# Refining a nanobody against a DUF4116 domain-containing protein

The starting design was a 126-residue nanobody (VHH) that the modelling could not place with confidence on its target, a DUF4116 domain-containing protein from Clostridioides. All structures and binding outcomes here were computed, not measured.

Target: MAVMRDGVALKHVKEQTSRICIEAVRQTGSALRYVKNQTKEICLIAVKENPYSIVYMKNQTPELCLIAVKQNGLALKFIIEQTDEICREALKQNKYAIRYVKDKDKYEKIFDIRYLKKQKDVNEVIAIKENGKWLFTIGCQRNITKDEFIRRIYNKGGGFDLKKGINVHRKIYLDFLNRFN

Starting nanobody: QVQLQESGGGLVQAGGSLRLSCAASGSTDDAVLYGWYRQAPGKEREFVAGINVAGITSYADSVKGRFTISRDNAKNTVYLQMNSLKPEDTAVYYCAVFILDPSGRSLSGFDFYEYWGQGTQVTVSS

The predicted pose of the binder on its target:
């Protein structure tokens, strides 16, 4: 069978039967990119195999989107229509999906997340409350404490950019911290 | 291993048009989403337009009806046609491509890679 290893062989198949398409997407969900007739059955199999397969779908129904984000909340990145239910399920699965939510303010309050969007020369900051503590993720620093985040803002080594010697955007990060009180 | 090169920026009077291009080089076979983003001075980077591998497009409300994203697969290039430009459209425009890990076996299970261009300045004068 020419389609057994990755879905690329589907690209060259003249008659794509349902059986051939199903076998391809069971082997790898990304084979969906080459399926000409994306039936509901084929899409369900693909998204259950790999939730990122949602990105290849010509019709992202709410049902398929929910299946995707319940398995991997980061699949929200590739969902065009973000309903309230889809956003909530994505954030239940993975709070870092907040990065991809279009209307962040509503969900920040519900899920104890604070998000500072990337600005010119200011890094994105994601803060998540776990076990009563706020943990901050910025650049390469994951889950640092509030005290460590503050220390880096004031550090002579540039905080989040050691070569600059001082965090030139300190006020923006301090204003962000005021949102936690 | 993807490099993105934006071009087509510049100075234009309000009501004018520009066409931005984003040429992708390197391994883009597994690219799943292309996007245009912009960042004005003192503002957050914001989404402008996107096109996925299935050809479905999405636009920010502020640009709907004025901007059109398109893709030329043969040239591995994404375009942003910007019509009826306003001073509020002044920003550095960035293109981005999102590529899924072709192995599917990453430690997190579902990794994708983000590649960004260096940006091109668009300035709309009144």
């Amino acid at each position: 069978m020419a389609v057994m290893r990755d879905g690329v062989a589907l690209k060259h198949v003249k008659e794509q039967t349902s059986r051939i398409c199903i076998e391809a997407v069971r082997q790898t969900g990304s084979a969906l990119r080459y399926v000409k007739n994306q039936t509901k059955e084929i899409c369900l199999i693909a998204v259950k195999e790999n939730p990122y397969s949602i990105v290849y779908m010509k019709n992202q129904t709410p049902e398929l989107c929910l299946i995707a984000v319940k398995q991997n909340g980061l699949a929200l990145k590739f969902i065009i229509e973000q309903t309230d239910e889809i956003c909530r399920e994505a954030l239940k699965q993975n709070k870092y999906a907040i990065r991809y939510v279009k209307d962040k303010d509503k969900y920040e309050k519900i899920f104890d997340i604070r998000y500072l969007k990337k600005q010119k020369d200011v890094n994105e900051v994601i803060a998540i409350k776990e076990n009563g503590k706020w943990l901050f993720t910025i650049g390469c620093q994951r889950n640092i404490t509030k005290d460590e985040f503050i220390r880096r803002i004031y550090n002579k080594g540039g905080g989040f950019d050691l070569k600059k010697g001082i965090n030139v955007h300190r006020k923006i990060y301090l204003d962000f911290l005021n949102r936690f009180n | 291993q993807v490099q993105l090169q934006e071009s087509g920026g510049g100075l234009v009077q309000a009501g004018g048009s520009l066409r931005l291009s984003c040429a992708a080089s390197g391994s883009t076979d597994d690219a799943v989403l292309y996007g245009w983003y912009r960042q004005a001075p003192g503002k957050e980077r914001e989404f402008v337009a996107g096109i996925n591998v299935a050809g479905i497009t999405s636009y920010a409300d502020s640009v709907k009806g004025r901007f059109t994203i398109s893709r030329d697969n043969a040239k591995n290039t994404v375009y942003l046609q910007m019509n009826s430009l306003k001073p509020e459209d002044t920003a550095v425009y960035y293109c981005a491509v999102f590529i899924l890990d072709p192995s599917g076996r990453s430690l997190s299970g579902f990794d994708f890679y983000e590649y960004w261009g260096q940006g091109t300045q668009v300035t709309v004068s009144s």

Residues are numbered sequentially along each chain, not by an antibody scheme. Each step changed the baseline, meaning the best nanobody so far.

## Step 1: V53A

V53A shortened a CDR2 valine whose partners, without a reliable pose, were unknown. The variant was predicted to perform worse than the baseline and was dropped. It too lacked a settled position, so contacts offered no explanation.

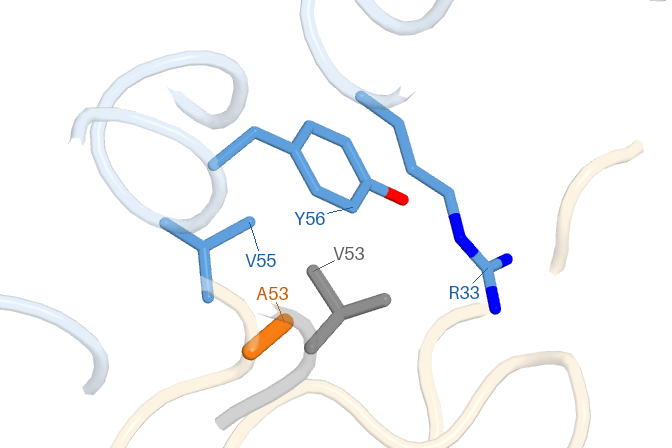
V53A near target R33, V55 and Y56, with the old side chain in gray, the new one in orange and target residues in blue. Dashes in these pictures mark polar contacts in a single prediction; the description keeps to bonds found in a majority of the models.

## Step 2: F110R + F112L

Two CDR3 phenylalanines, neither with known partners, became arginine and leucine. In the prediction, this binder underperformed the baseline. Its placement remained uncertain, and neither change could be blamed individually.

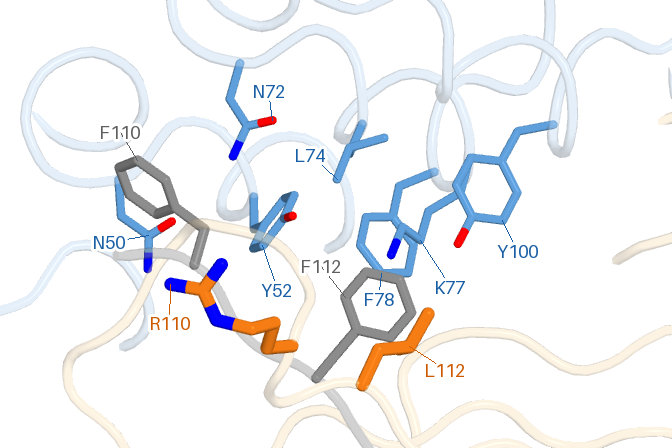
F110R + F112L with nearby target residues including Y52, K77, F78 and Y100.

## Step 3: A31L

A31L enlarged a CDR1 alanine with no established contacts. Its predicted binding was judged worse. Again, no dependable pose emerged to show why, and the starting design remained the baseline.

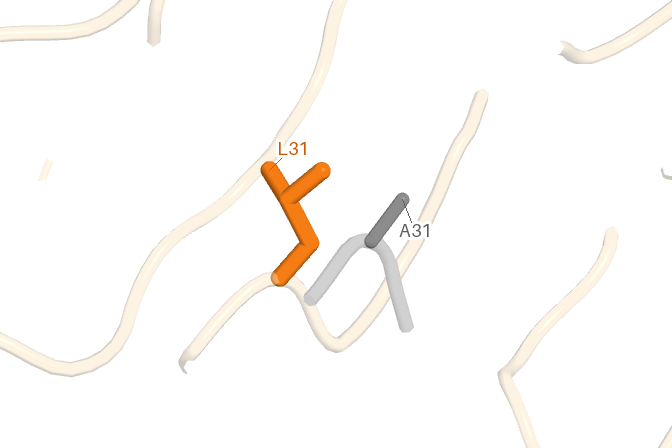
A31L, with no target residue close enough to draw.

## Step 4: I56L

I56L swapped a CDR2 isoleucine, its partners also unknown, for its isomer. The variant was predicted to outperform the baseline by a wide margin and replaced it.

The complex now had a credible pose, with L56 against target Q60 and I80. Leucine branches farther from the backbone than isoleucine, and that shape may have fitted this surface better. Similar side chains are not always interchangeable.

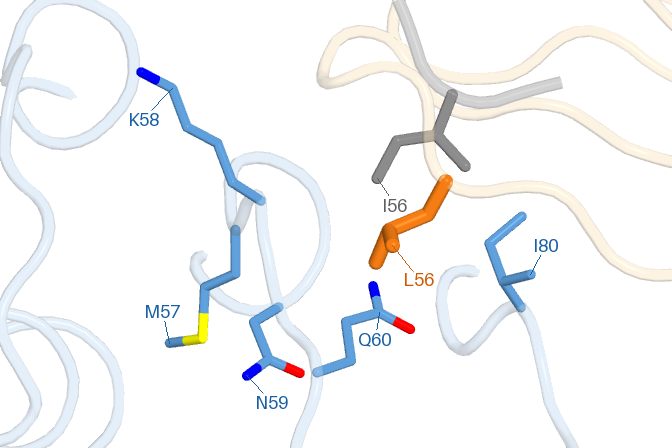
I56L beside target residues including K58, Q60 and I80.

## Step 5: F98D

F98, in CDR3, had rested against target K77. With aspartate there, the nanobody was a better predicted binder, and the change was kept.

D98 formed a salt bridge with target K77 and touched target F78, while binder L100 lost contact with that ring. Pairing the lysine's positive charge was probably worth more than laying an aromatic group against it.

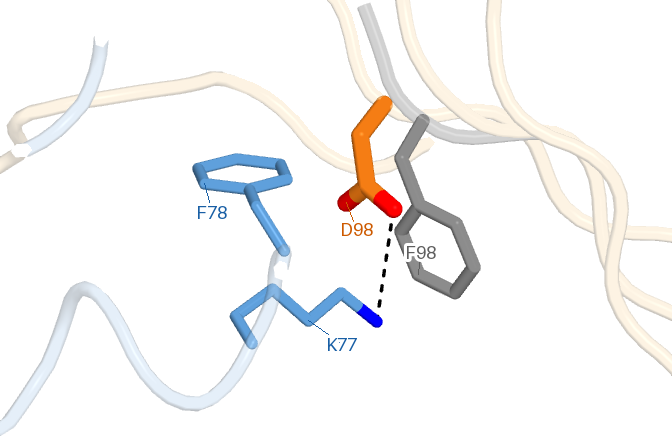
F98D beside target K77 and F78.

## Step 6: N52L + D111E

N52 in CDR2 had touched target I80, and D111 in CDR3 had touched target Y52. The double variant was predicted to perform better and became the baseline.

L52 reached across target V55, F78 and I80, a hydrophobic patch, whereas E111 made no lasting contact. Binder A54 shifted from target K58 to Y56, D98 added packing against target K77, and binder F47 left target K102. Leucine covering the patch is a plausible explanation, but neither change was tried alone.

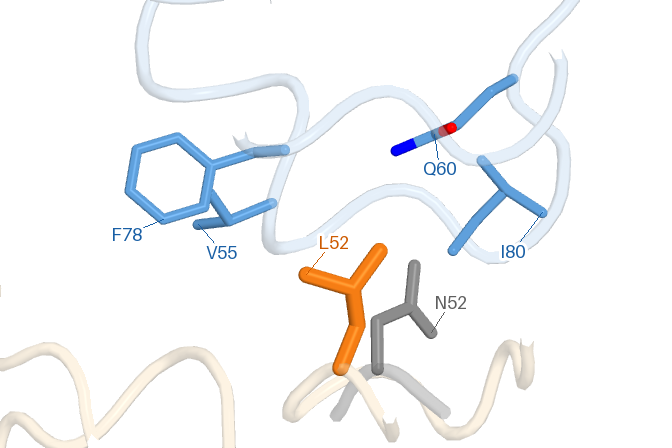
N52L beside target V55, Q60, F78 and I80.

## Step 7: F110E

F110, in CDR3, had lain against target N50 and Y52. With glutamate there, the binder was predicted to perform like the baseline, which stayed. E110 found no stable partner, suggesting that the ring's contacts contributed little.

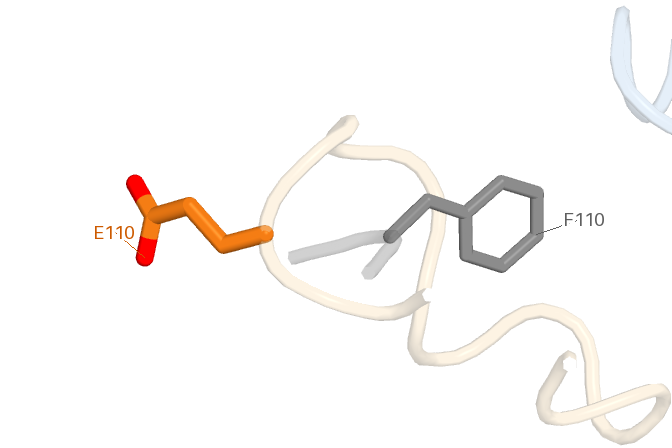
F110E, with the old binder overlaid on the new pose and no target residue close enough to draw.

## Step 8: I99T + L107G

Within CDR3, I99 had no regular partner and L107 touched target P51. The variant's predicted binding was judged equivalent, and it was not kept.

T99 remained unengaged, while G107 made a backbone hydrogen bond to target N72. That bond may have offset the lost packing, or neither interaction mattered much.

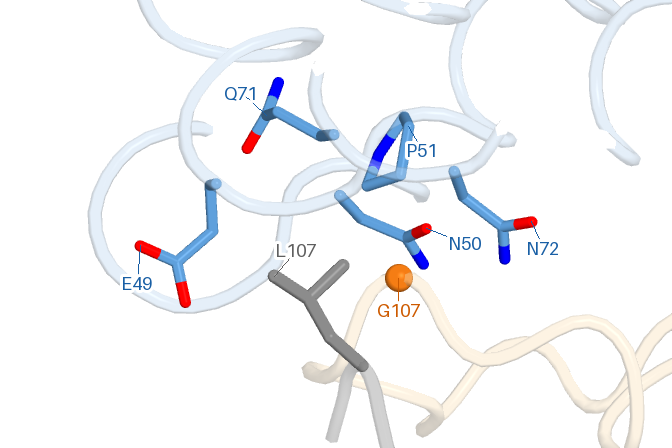
L107G near target residues including P51 and N72.

## Step 9: V53L + F112L

V53 had touched target Y56, while F112 nestled among target Y52, K77, F78 and Y100. The binder bearing both leucines underperformed the baseline in the prediction and was set aside.

L53 kept target Y56 and added R33, but L112 lost both target tyrosines. Binder L52 also left target F78, and A54 slipped from target Y56 to K58. Either lost aromatic packing or a displaced CDR2 could have been responsible.

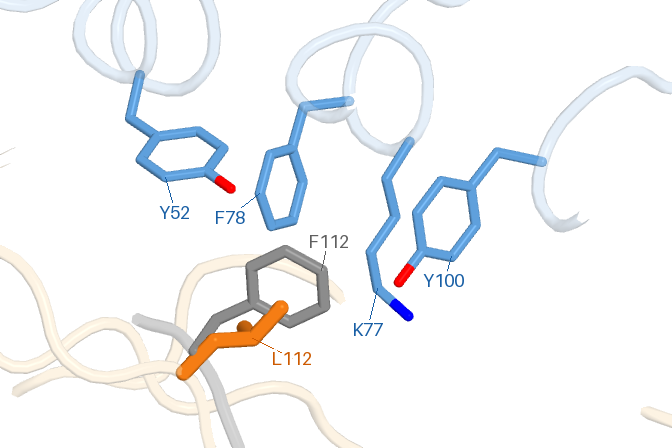
F112L among target Y52, K77, F78 and Y100.

## Step 10: Y113K

Y113, in CDR3, had no persistent target contact. The lysine variant was predicted to be as good a binder as the baseline, which was retained. K113 was equally unengaged, so its charge presumably had little to act on.

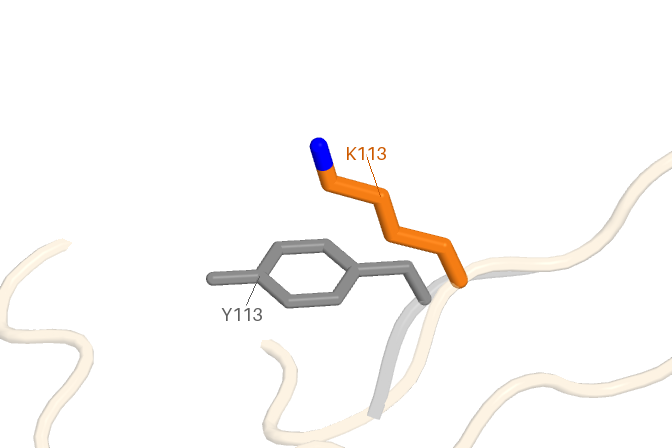
Y113K, with no target residue within drawing range.

## Step 11: A31I

A31, in CDR1, made no regular contact in the current pose. With isoleucine, predicted performance was on par with the baseline, and the change was not adopted.

I31 found no partner either. In the framework, E44 picked up target Q119, and R45 lost its backbone hydrogen bond to target K117. The contacts did not explain why leucine here had fared worse in the earlier background.

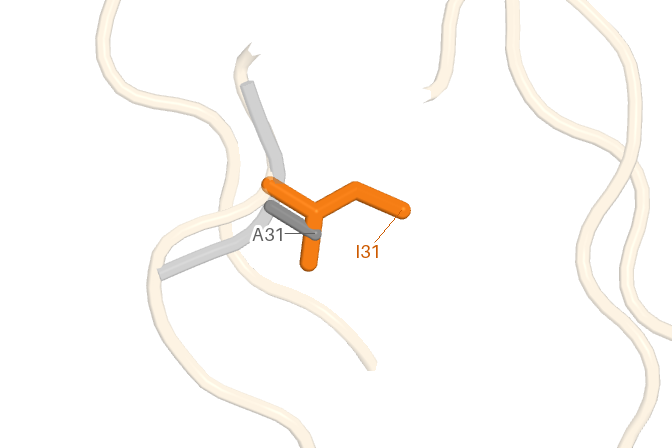
A31I, with no target residue near enough to show.

## Step 12: V53R + F112V

V53, against target Y56, became arginine, and F112, among the target's aromatic rings, became valine. This binder was predicted to underperform the baseline badly and was discarded.

R53 still touched target Y56, but V112 retained only target F78. As in step 9, binder L52 left target F78 and A54 moved from target Y56 to K58. D98 also lost packing against target K77. Valine may have been too small, or arginine may have disturbed CDR2, perhaps being repelled by nearby target R33.

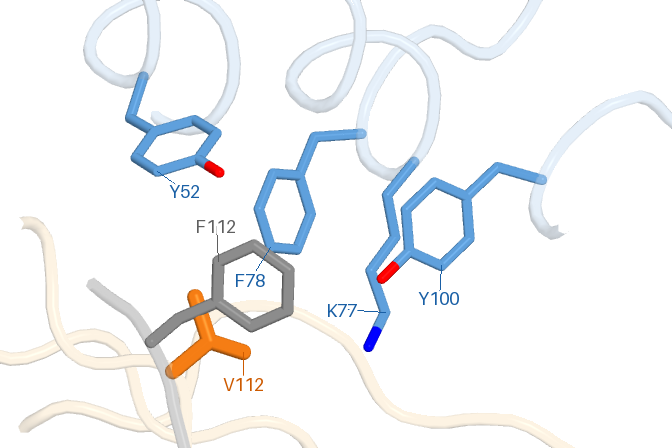
F112V among target Y52, K77, F78 and Y100.

## Step 13: F110E + F112I

F110 had touched target N50 and Y52, and F112 target Y52, K77, F78 and Y100. Predicted binding for the double variant was judged equivalent, leaving the baseline in place.

E110 only grazed target L74. I112 held on to target Y52 and F78, and binder E111 gained contact with that tyrosine. Since F110E alone had been neutral, position 112 apparently did not require a ring. The losses in steps 9 and 12 might therefore have come from position 53, or from leucine and valine failing to reach target Y52.

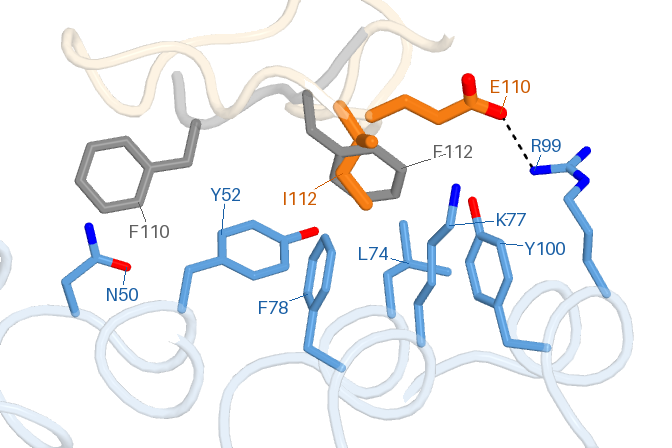
F110E + F112I with target residues including Y52, L74, K77 and F78.

## Step 14: G109R

G109, in CDR3, had no consistent partner. The binder bearing arginine performed like the baseline in the prediction and was not kept. R109 just brushed target Y52, while binder F110 lost target N50 and Y52, again suggesting that those contacts were dispensable.

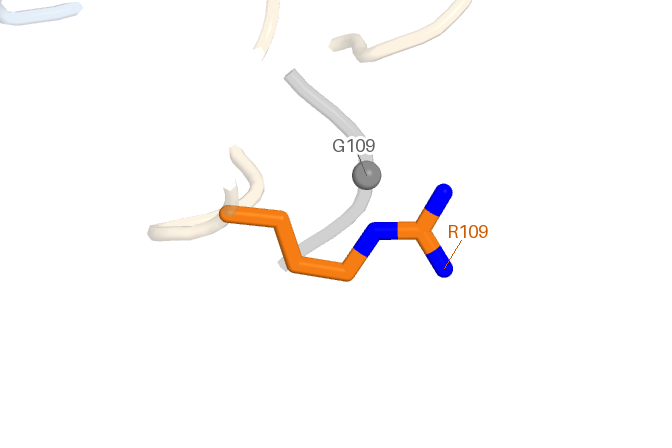
G109R, with the old binder superimposed on the new pose and no target residue close enough to draw.

## Step 15: S58N

S58, in CDR2, had touched target I80 and hydrogen-bonded to target K102. The asparagine variant was expected to bind about as well as the baseline, which stood. N58 kept the packing without the bond, so that bond probably added little.

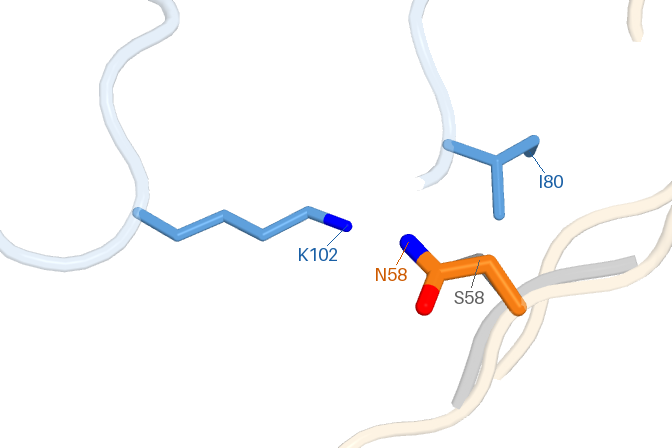
S58N beside target I80 and K102.

## Step 16: R105G

R105, in CDR3, had only skimmed target T28 and E49. With glycine, predicted performance was on par with the baseline, so the change was left out.

G105 had no lasting contact, and binder E111 took up target Y52 as F110 left it and target N50. The arginine had apparently gained little from being near the target's glutamate.

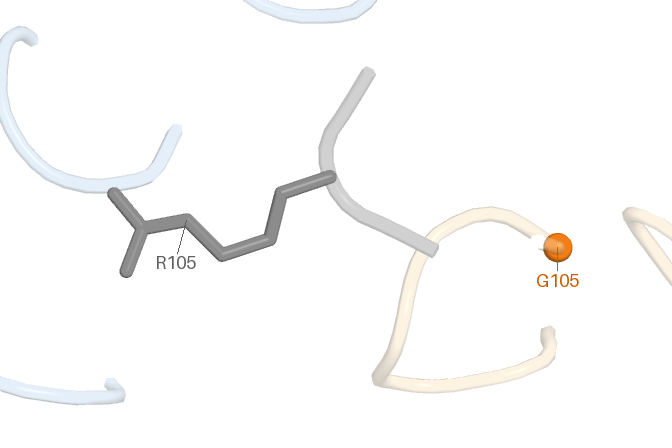
R105G, with the old binder laid onto the new pose and no target residue near enough to draw.

## The resulting design

The best design carried N52L + I56L + F98D + D111E. It had a confidently modelled interface and was predicted to bind far better than the start.

Final nanobody: QVQLQESGGGLVQAGGSLRLSCAASGSTDDAVLYGWYRQAPGKEREFVAGILVAGLTSYADSVKGRFTISRDNAKNTVYLQMNSLKPEDTAVYYCAVDILDPSGRSLSGFEFYEYWGQGTQVTVSS

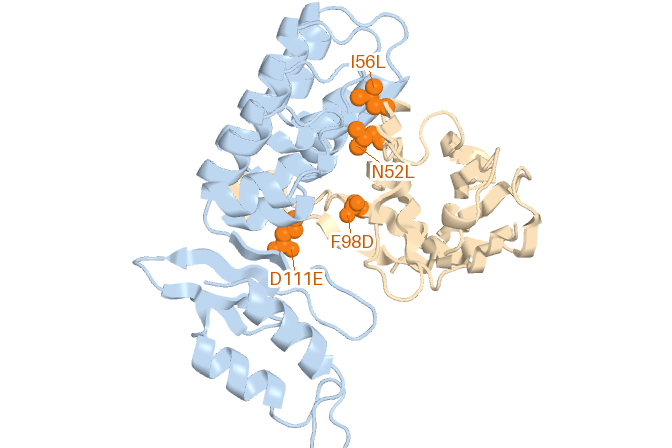
The final complex, with the target in pale blue, the binder in pale orange and the changed side chains as orange spheres.

## What this target wants from a binder

The predictions favored hydrophobic coverage of target V55, F78 and I80, with complementary charge nearby. Leucine at binder position 56, against target K58, Q60 and I80, gave the largest predicted gain. Leucine at 52 covered the hydrophobic patch, although its benefit was never separated from D111E.

At 98, the predictions favored aspartate, paired with target K77. Binder E114 also formed a salt bridge with that lysine, D30 paired with target R33, and V32 and L33 touched target F78, though none of these four was varied.

At 112, the models supported a hydrophobic side chain reaching both target Y52 and F78, as phenylalanine and isoleucine did. They argued against leucine or valine there, though these appeared only in paired changes. They also discouraged replacing V53: every variant that did so fared worse, although only alanine was tried alone.

The changes tried at 58, 99, 105, 107, 109, 110 and 113 made little predicted difference once the pose had settled. Overall, the predictions favored a close hydrophobic fit through CDR2 and an acidic partner for target K77 over added charge at the margins of the interface.